Reading the interface between a minibinder and an R3H domain-containing protein

The surface that this 65-residue minibinder covers on its target, an R3H domain-containing protein, is mostly helical, with leucines and valines lying among polar and charged side chains. All the structures here are models of the two proteins together, and every binding outcome is predicted from them rather than measured.

The target sequence: MSETVQTAEAEESAETRSSASTEDLLVQEGDIAGDYLEQLLDVLDYDGDIDLDVEAGRAIVSIDGGEELEKLVGPRGTVLEALQELTRLAVQQETGTRSRLMLDIAQWREGRRTELKELGKSAAEKVLSTGEKVRLHPMTPFERKVVHDAVAAVKGTYSESEGEEPQRRVVVFRES

The starting binder: QSSSEKEKVIKELVEYYKIFLKLAENNEEFEDYFFPEDLIESIQELMEIFFESGFEEEVMKYLKQ

The predicted pose of the binder on its target:
């Protein structure tokens, strides 16, 4: 009984200390990334407000509030992805540890996620009404997951990924 | 902010860019990685934004070093 209580207390204390240490590292990543990105915005003379958060084991860096920020997103988010990888490298050079930070600009990822959810729902509804499978355009693995989840939420449908990257896509089917 | 301070930021940006290109060319692991040639093109698009913002000479200077 006494050892069990001590073990539980030691386990709880170690878990708390470990969680706090992990969040401290993620806060540090966000601070480094934020400082780096503010310098980049300043060089470009772009307005933008940087918000830092920690969610799901990742530093989250969000830039919003500037009219020219869409240039940093680029066609289909290509510039945003490049900037995210560059920012991760800048953080890694300071911390010595790989970063999994997520960068969003002008709420593009939220808007893209919403768009993909609607796409999945619409494809599922079309499959239910016509009975014919629906093949969506190629998209990234993350984007395909958002679509798969949206299809799974529509009763009577399912979906699968087909093809090889970069041509891999979601296909939506009606359940028999 | 001064032109000298902006040039220091550009120099650091280019140095990180070079490191990143070497990592991508060597297929170093990237957790949220897409195809290397698409990433290289995307990085070039990013660098063009800095060119258009008036730092073409500074960027090219440090790229050549």
């Amino acid at each position: 009984m006494s050892e069990t209580v001590q073990t539980a207390e030691a386990e709880e204390s170690a878990e708390t200390r470990s969680s706090a240490s992990t969040e401290d590292l993620l806060v540090q990543e966000g601070d480094i990334a934020g400082d780096y990105l503010e310098q980049l915005l300043d060089v470009l003379d772009y307005d933008g407000d940087i918000d830092l958060d920690v969610e799901a084991g990742r530093a989250i860096v969000s830039i919003d509030g500037g009219e020219e920020l869409e240039k940093l997103v680029g066609p289909r988010g290509t510039v945003l992805e490049a900037l995210q990888e560059l920012t991760r490298l800048a953080v890694q050079q300071e911390t010595g540890t790989r970063s999994r930070l997520m960068l969003d600009i002008a709420q593009w990822r939220e808007g893209r996620r919403t768009e993909l959810k609607e796409l999945g729902k619409s494809a599922a509804e079309k499959v239910l009404s016509t009975g014919e499978k629906v093949r969506l355009h190629p998209m990234t693995p993350f984007e395909r997951k958002v679509v798969h989840d949206a299809v799974a939420a529509v009763k009577g449908t399912y979906s699968e990924s087909e093809g090889e990257e970069p041509q891999r896509r979601v296909v939506v089917f009606r359940e028999s | 902010q001064s032109s000298s301070e902006k040039e220091k930021v550009i120099k650091e940006l280019v140095e990180y860019y070079k490191i990143f290109l070497k990592l991508a060319e060597n297929n170093e692991e990237f957790e949220d990685y897409f195809f290397p040639e698409d990433l290289i093109e995307s990085i070039q698009e990013l660098m063009e934004i800095f060119f258009e913002s008036g730092f073409e000479e500074e960027v090219m200077k440090y790229l050549k070093q």

At the outset, the binder's first helix runs from target Val43 to Leu89 and Gln93, its second lies against Leu44, Val79 and Leu83, and the loop between them reaches Arg88. Each mutant is compared with the reference, the best design so far.

What does Phe30→Arg do in that binder loop? Computed binding goes up. The phenylalanine has no lasting contact with the target, whereas the arginine lies against target Glu85 and forms a salt bridge with it. Pairing opposite charges probably explains the gain, and this mutant becomes the reference.

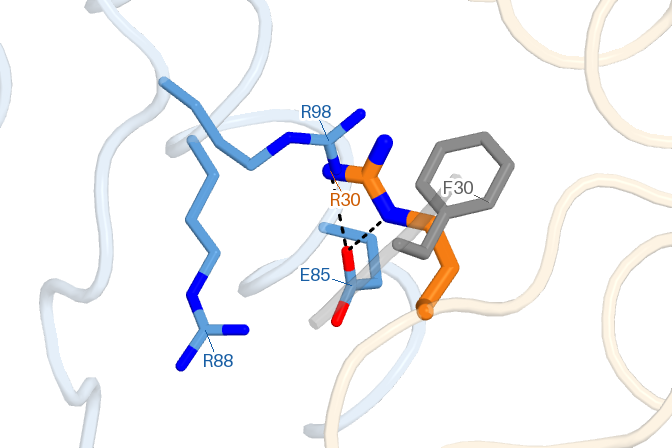
Phe30→Arg is shown with the old side chain in gray, the new one in orange and target Glu85, Arg88 and Arg98 in blue. The close-ups each come from a single predicted structure, whose polar contacts are dashed; only those that persist from model to model count as bonds in the text.

How does Phe20→His fare in the binder's first helix? It is predicted to impair binding severely. Phenylalanine touches target Glu85 and Leu86, while histidine keeps Glu85 and trades Leu86 for Leu89. Although binder Tyr16 gains a hydrogen bond to target Gln93, the smaller, more polar ring may cover this leucine patch poorly.

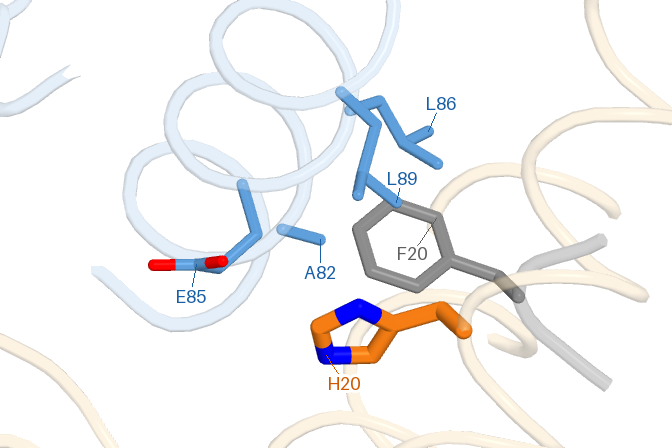
Phe20→His appears with target Ala82, Glu85, Leu86 and Leu89.

What about Glu12→Phe, in the same helix? Computed binding drops steeply. The glutamate only grazes target Gln39, and the mutant cannot be placed reliably on the target, so there are no new contacts to explain the loss.

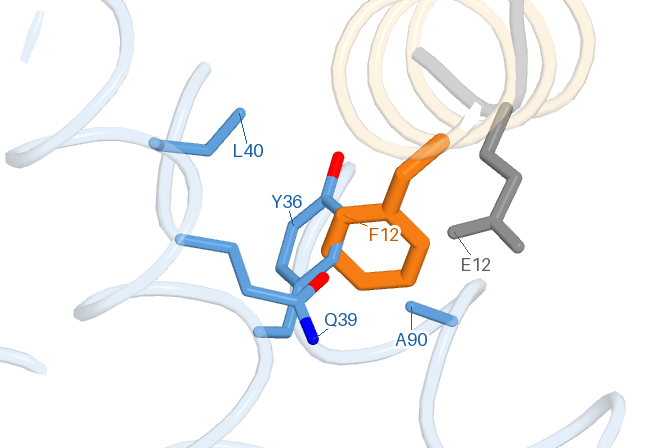
The Glu12→Phe mutant is laid onto the earlier pose, near target Tyr36, Gln39, Leu40 and Ala90.

Does Glu28→Phe in the binder's loop make a difference? It is expected to hurt greatly. The glutamate has no steady partner on the target, and the mutant's binding position is uncertain. An exposed loop may prefer a charged side chain, but the contacts cannot settle this.

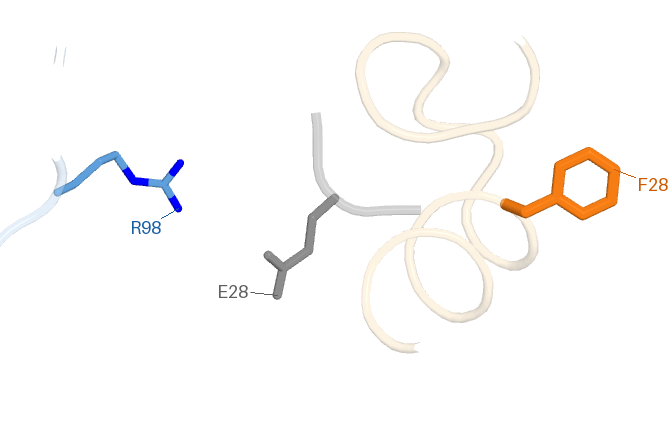
The Glu28→Phe mutant is superimposed on the earlier pose, beside target Arg98.

What follows from Leu39→Met in the binder's second helix? The swap is predicted to improve binding. Leucine just brushes target Glu85, whereas methionine settles against Glu81, Ala82 and Glu85, and binder Ile43 now meets target Leu86. The longer, unbranched chain seems to fit along the alanine and the glutamates' carbon stems. Met39 joins Arg30 in the reference.

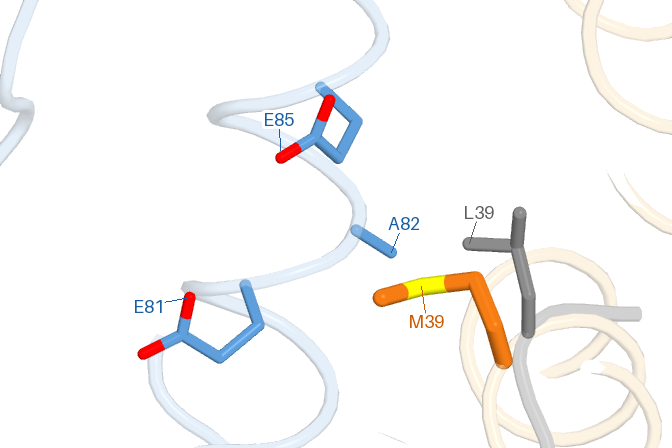
Leu39→Met is drawn with target Glu81, Ala82 and Glu85.

How does the binder respond to Leu23→Ala in its first helix? Computed binding goes down sharply. A light touch on target Leu89 disappears, and binder Ile43 and Leu46 lose target Leu86 and Ala82, respectively. The leucine may help hold the binder's helices in position.

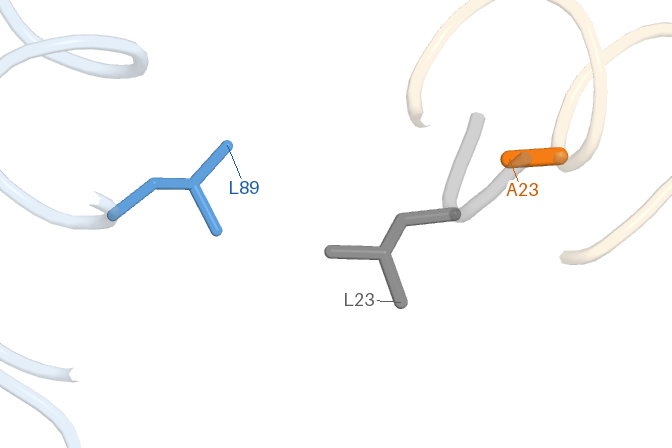
Leu23→Ala is shown beside target Leu89.

What happens with Ile49→Val in the binder's second helix? This swap is expected to help. Isoleucine contacts target Leu44, and valine keeps that contact while adding Tyr46 and Lys71. Elsewhere, binder Val9 gains target Leu40 and binder Leu13 gains target Leu86, though some other contacts lapse. The smaller side chain may let the whole binder seat differently. The reference now carries Arg30, Met39 and Val49.

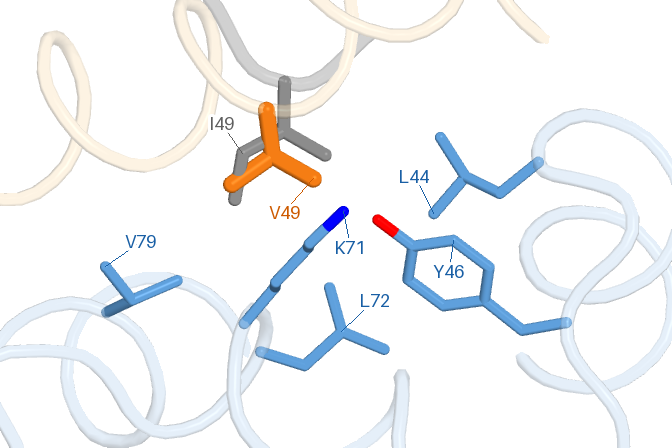
Ile49→Val appears among target Leu44, Tyr46, Lys71, Leu72 and Val79.

Where does Glu5→Ile, early in the binder's first helix, lead? It is predicted to impair binding strongly. Isoleucine reaches target Gln39, where glutamate has no stable contact, but binder Ile10, Ile19 and Ile43 lose target Val43, Gln93 and Ala82, respectively. The local gain apparently costs packing across the interface.

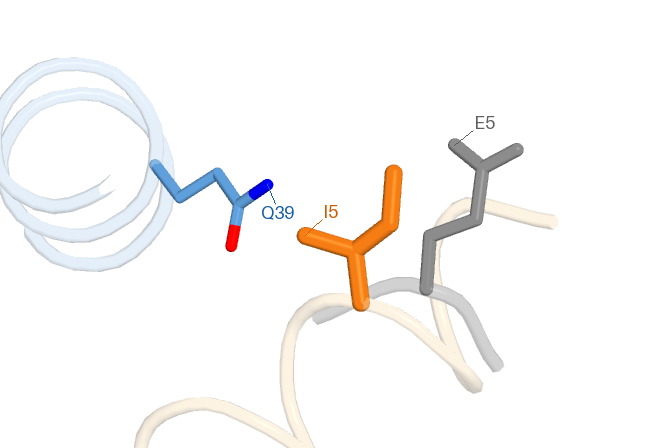
Glu5→Ile is drawn next to target Gln39.

What does reversing a charge with Asp38→Arg do in the binder's second helix? Computed binding falls a long way. A glancing contact with target Pro166 gives way to an equally faint one with Thr140, and no salt bridge forms. The cost may lie in the binder's first helix, where Val9, Leu13 and Ile19 lose contacts.

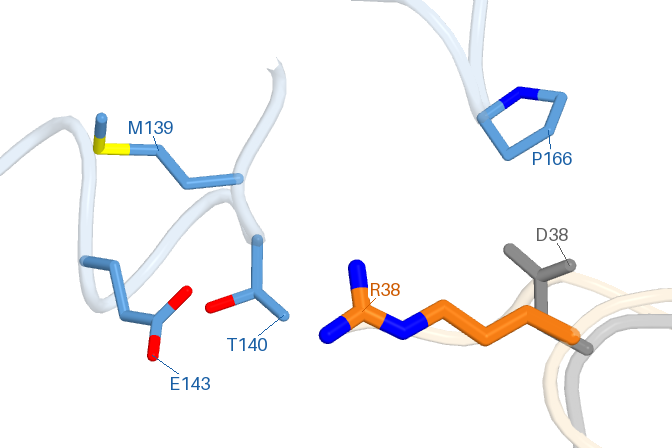
Asp38→Arg is shown with target Met139, Thr140, Glu143 and Pro166.

And Val9→Arg, in the binder's first helix? It is expected to hurt badly. Valine nestles against target Gln39, Leu40 and Val43, while the mutant has no dependable placement. A long, charged side chain is probably hard to fit into this compact, largely nonpolar site.

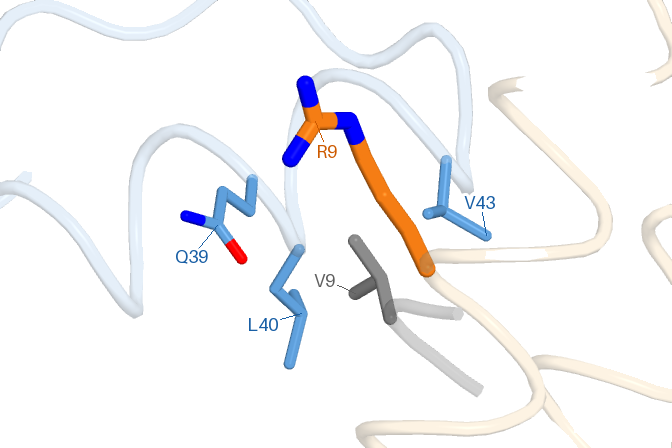
Val9→Arg appears with target Gln39, Leu40 and Val43.

Does adding a hydroxyl through Phe34→Tyr matter in the binder's loop? Computed binding goes far down. Neither ring keeps a contact with the target, yet binder Val9, Leu13 and Ile19 again lose partners. The contacts leave the cause unclear.

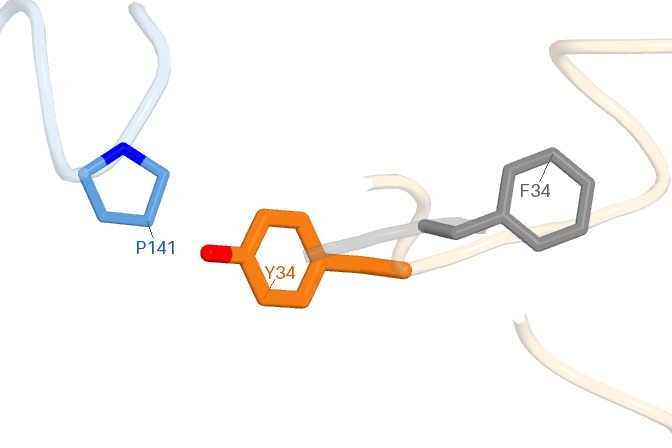
Phe34→Tyr is drawn near target Pro141.

How does Ile43→Leu turn out in the binder's second helix? It is predicted to impair binding, though less than the preceding swap. Both side chains touch target Ala82 and Leu86, but contacts shift elsewhere, with binder Leu13 losing target Leu86 and binder Val49 losing target Lys71. The position of the side chain's branch seems to affect the wider fit.

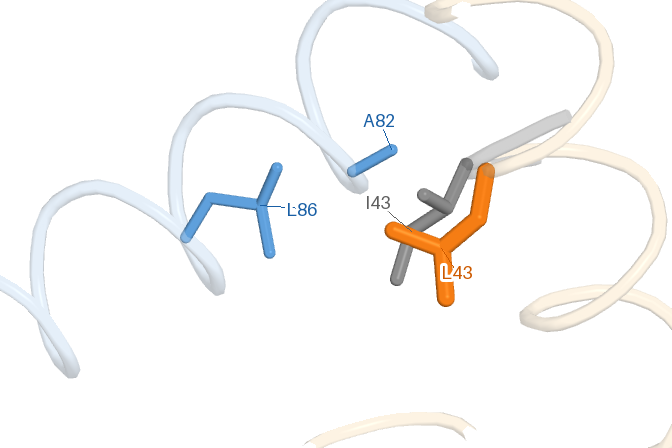
Ile43→Leu is shown against target Ala82 and Leu86.

What comes of Val9→Ile in the binder's first helix? Computed binding drops heavily. Isoleucine retains target Gln39 and Leu40 but exchanges Val43 for Tyr36, while binder Ile10 and Tyr16 lose contacts. Taken with the arginine mutant, this suggests that the site has little room beyond a valine.

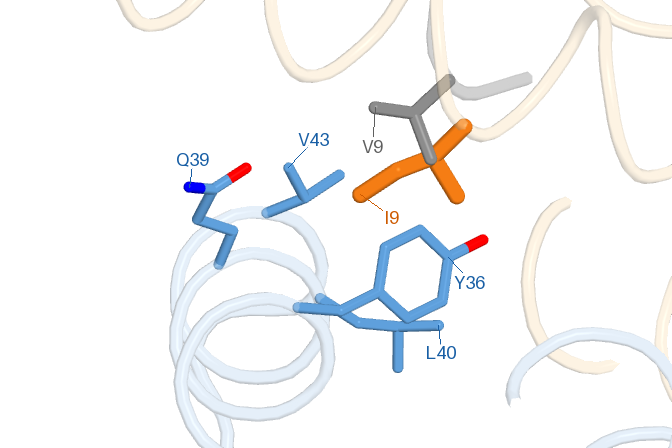
Val9→Ile is shown with the old binder laid onto the new pose, beside target Tyr36, Gln39, Leu40 and Val43.

What does Glu12→Phe do in that helix now that the binder carries Met39 and Val49? Again it is expected to hurt greatly. In place of glutamate's faint touch on target Gln39, the ring reaches Tyr36, Leu86, Leu89, Ala90 and Gln93. However, binder Tyr16 loses target Tyr36 and Ala90, and binder Glu5 comes near the like-charged target Asp42. The ring may compete with Tyr16 for space, which could also account for the earlier result.

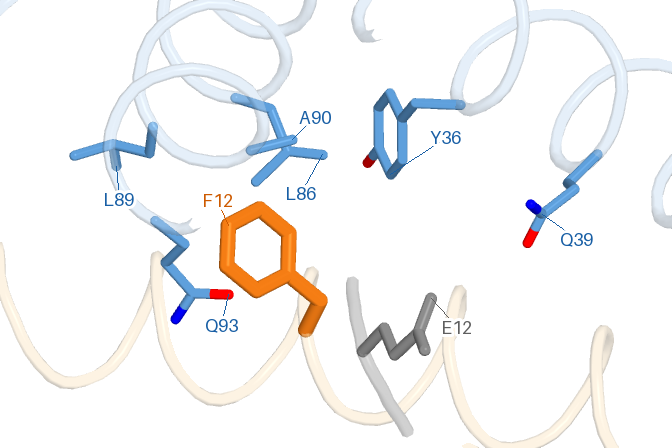
Glu12→Phe appears among target Tyr36, Gln39, Leu86, Leu89, Ala90 and Gln93.

What is the effect of Glu45→Pro in the binder's second helix? It is predicted to impair binding substantially. Proline rests on target Thr78 and Val79 but gives up glutamate's hydrogen bond to Thr78. Lacking a backbone amide hydrogen, it may also distort the helix.

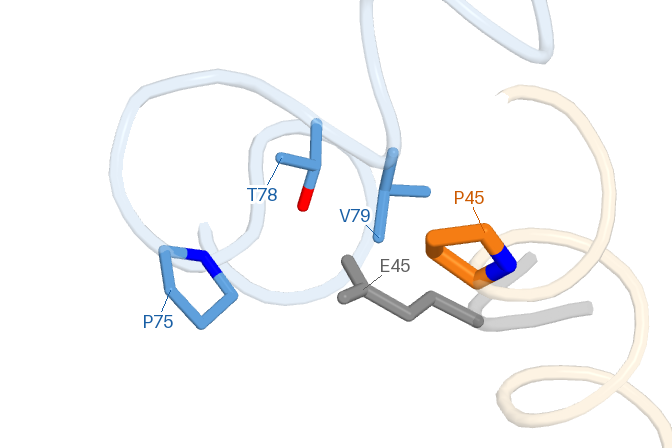
Glu45→Pro is drawn with target Pro75, Thr78 and Val79.

How does Ile10→Phe fare in the binder's first helix? Computed binding goes down steeply. Isoleucine lies against target Val43, but the ring finds no steady partner, and neighboring binder Val9 loses target Gln39 and Leu40. The added bulk probably shifts the helix, and a new hydrogen bond from binder Ser53 to target Tyr46 does not compensate.

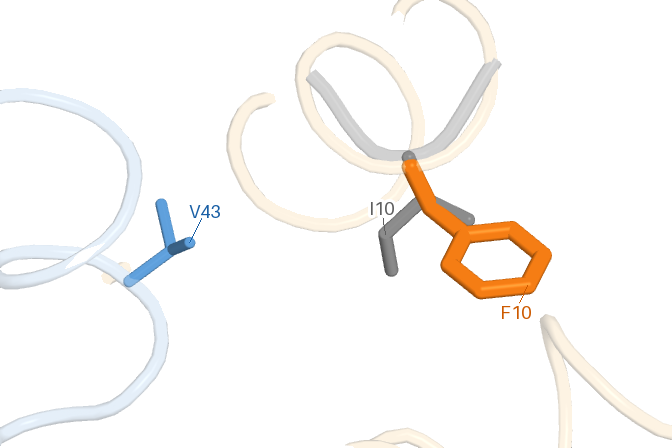
Ile10→Phe is shown beside target Val43.

The best design overall is Phe30→Arg/Leu39→Met/Ile49→Val, with a confidently modeled interface and computed binding far above that of the starting binder.

Its sequence: QSSSEKEKVIKELVEYYKIFLKLAENNEEREDYFFPEDMIESIQELMEVFFESGFEEEVMKYLKQ

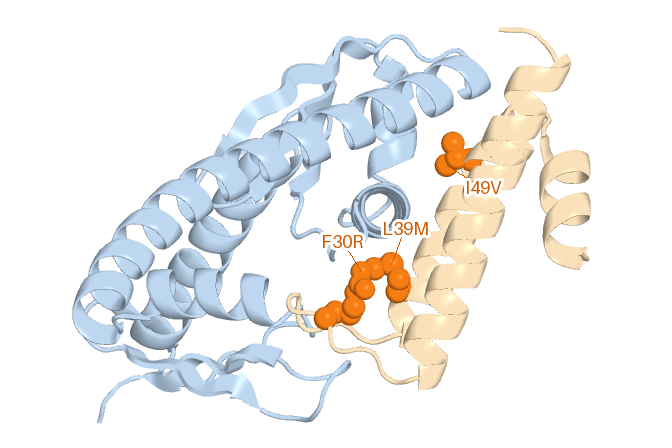
The whole final complex is shown with the target in pale blue, the binder in pale orange and binder Arg30, Met39 and Val49 as orange spheres.

For this target, the predictions favor closely fitted nonpolar side chains on the binder's helices. Binder Val9, Ile10, Val49, Phe50 and Phe55 cover the patch around target Leu40, Val43 and Leu44, with valine preferred to isoleucine at positions 9 and 49. Binder Leu13, Tyr16, Phe20, Met39, Ile43 and Leu46 cover the target helix from Glu81 to Gln93, where a flexible chain suits position 39 and a nonpolar ring suits position 20.

They also favor matched polar partners around that core. Binder Arg30, Glu31 and Asp32 form salt bridges with target Glu85, Arg100 and Arg88, respectively, and binder Glu45 hydrogen-bonds to target Thr78. They argue against enlarging binder positions 9 and 10, trimming Leu23, putting proline at 45, replacing Glu5, Glu12 or Glu28 with bulky nonpolar residues, adding a hydroxyl to Phe34 or reversing the charge of Asp38. A new contact is best judged by what happens to the rest of the interface.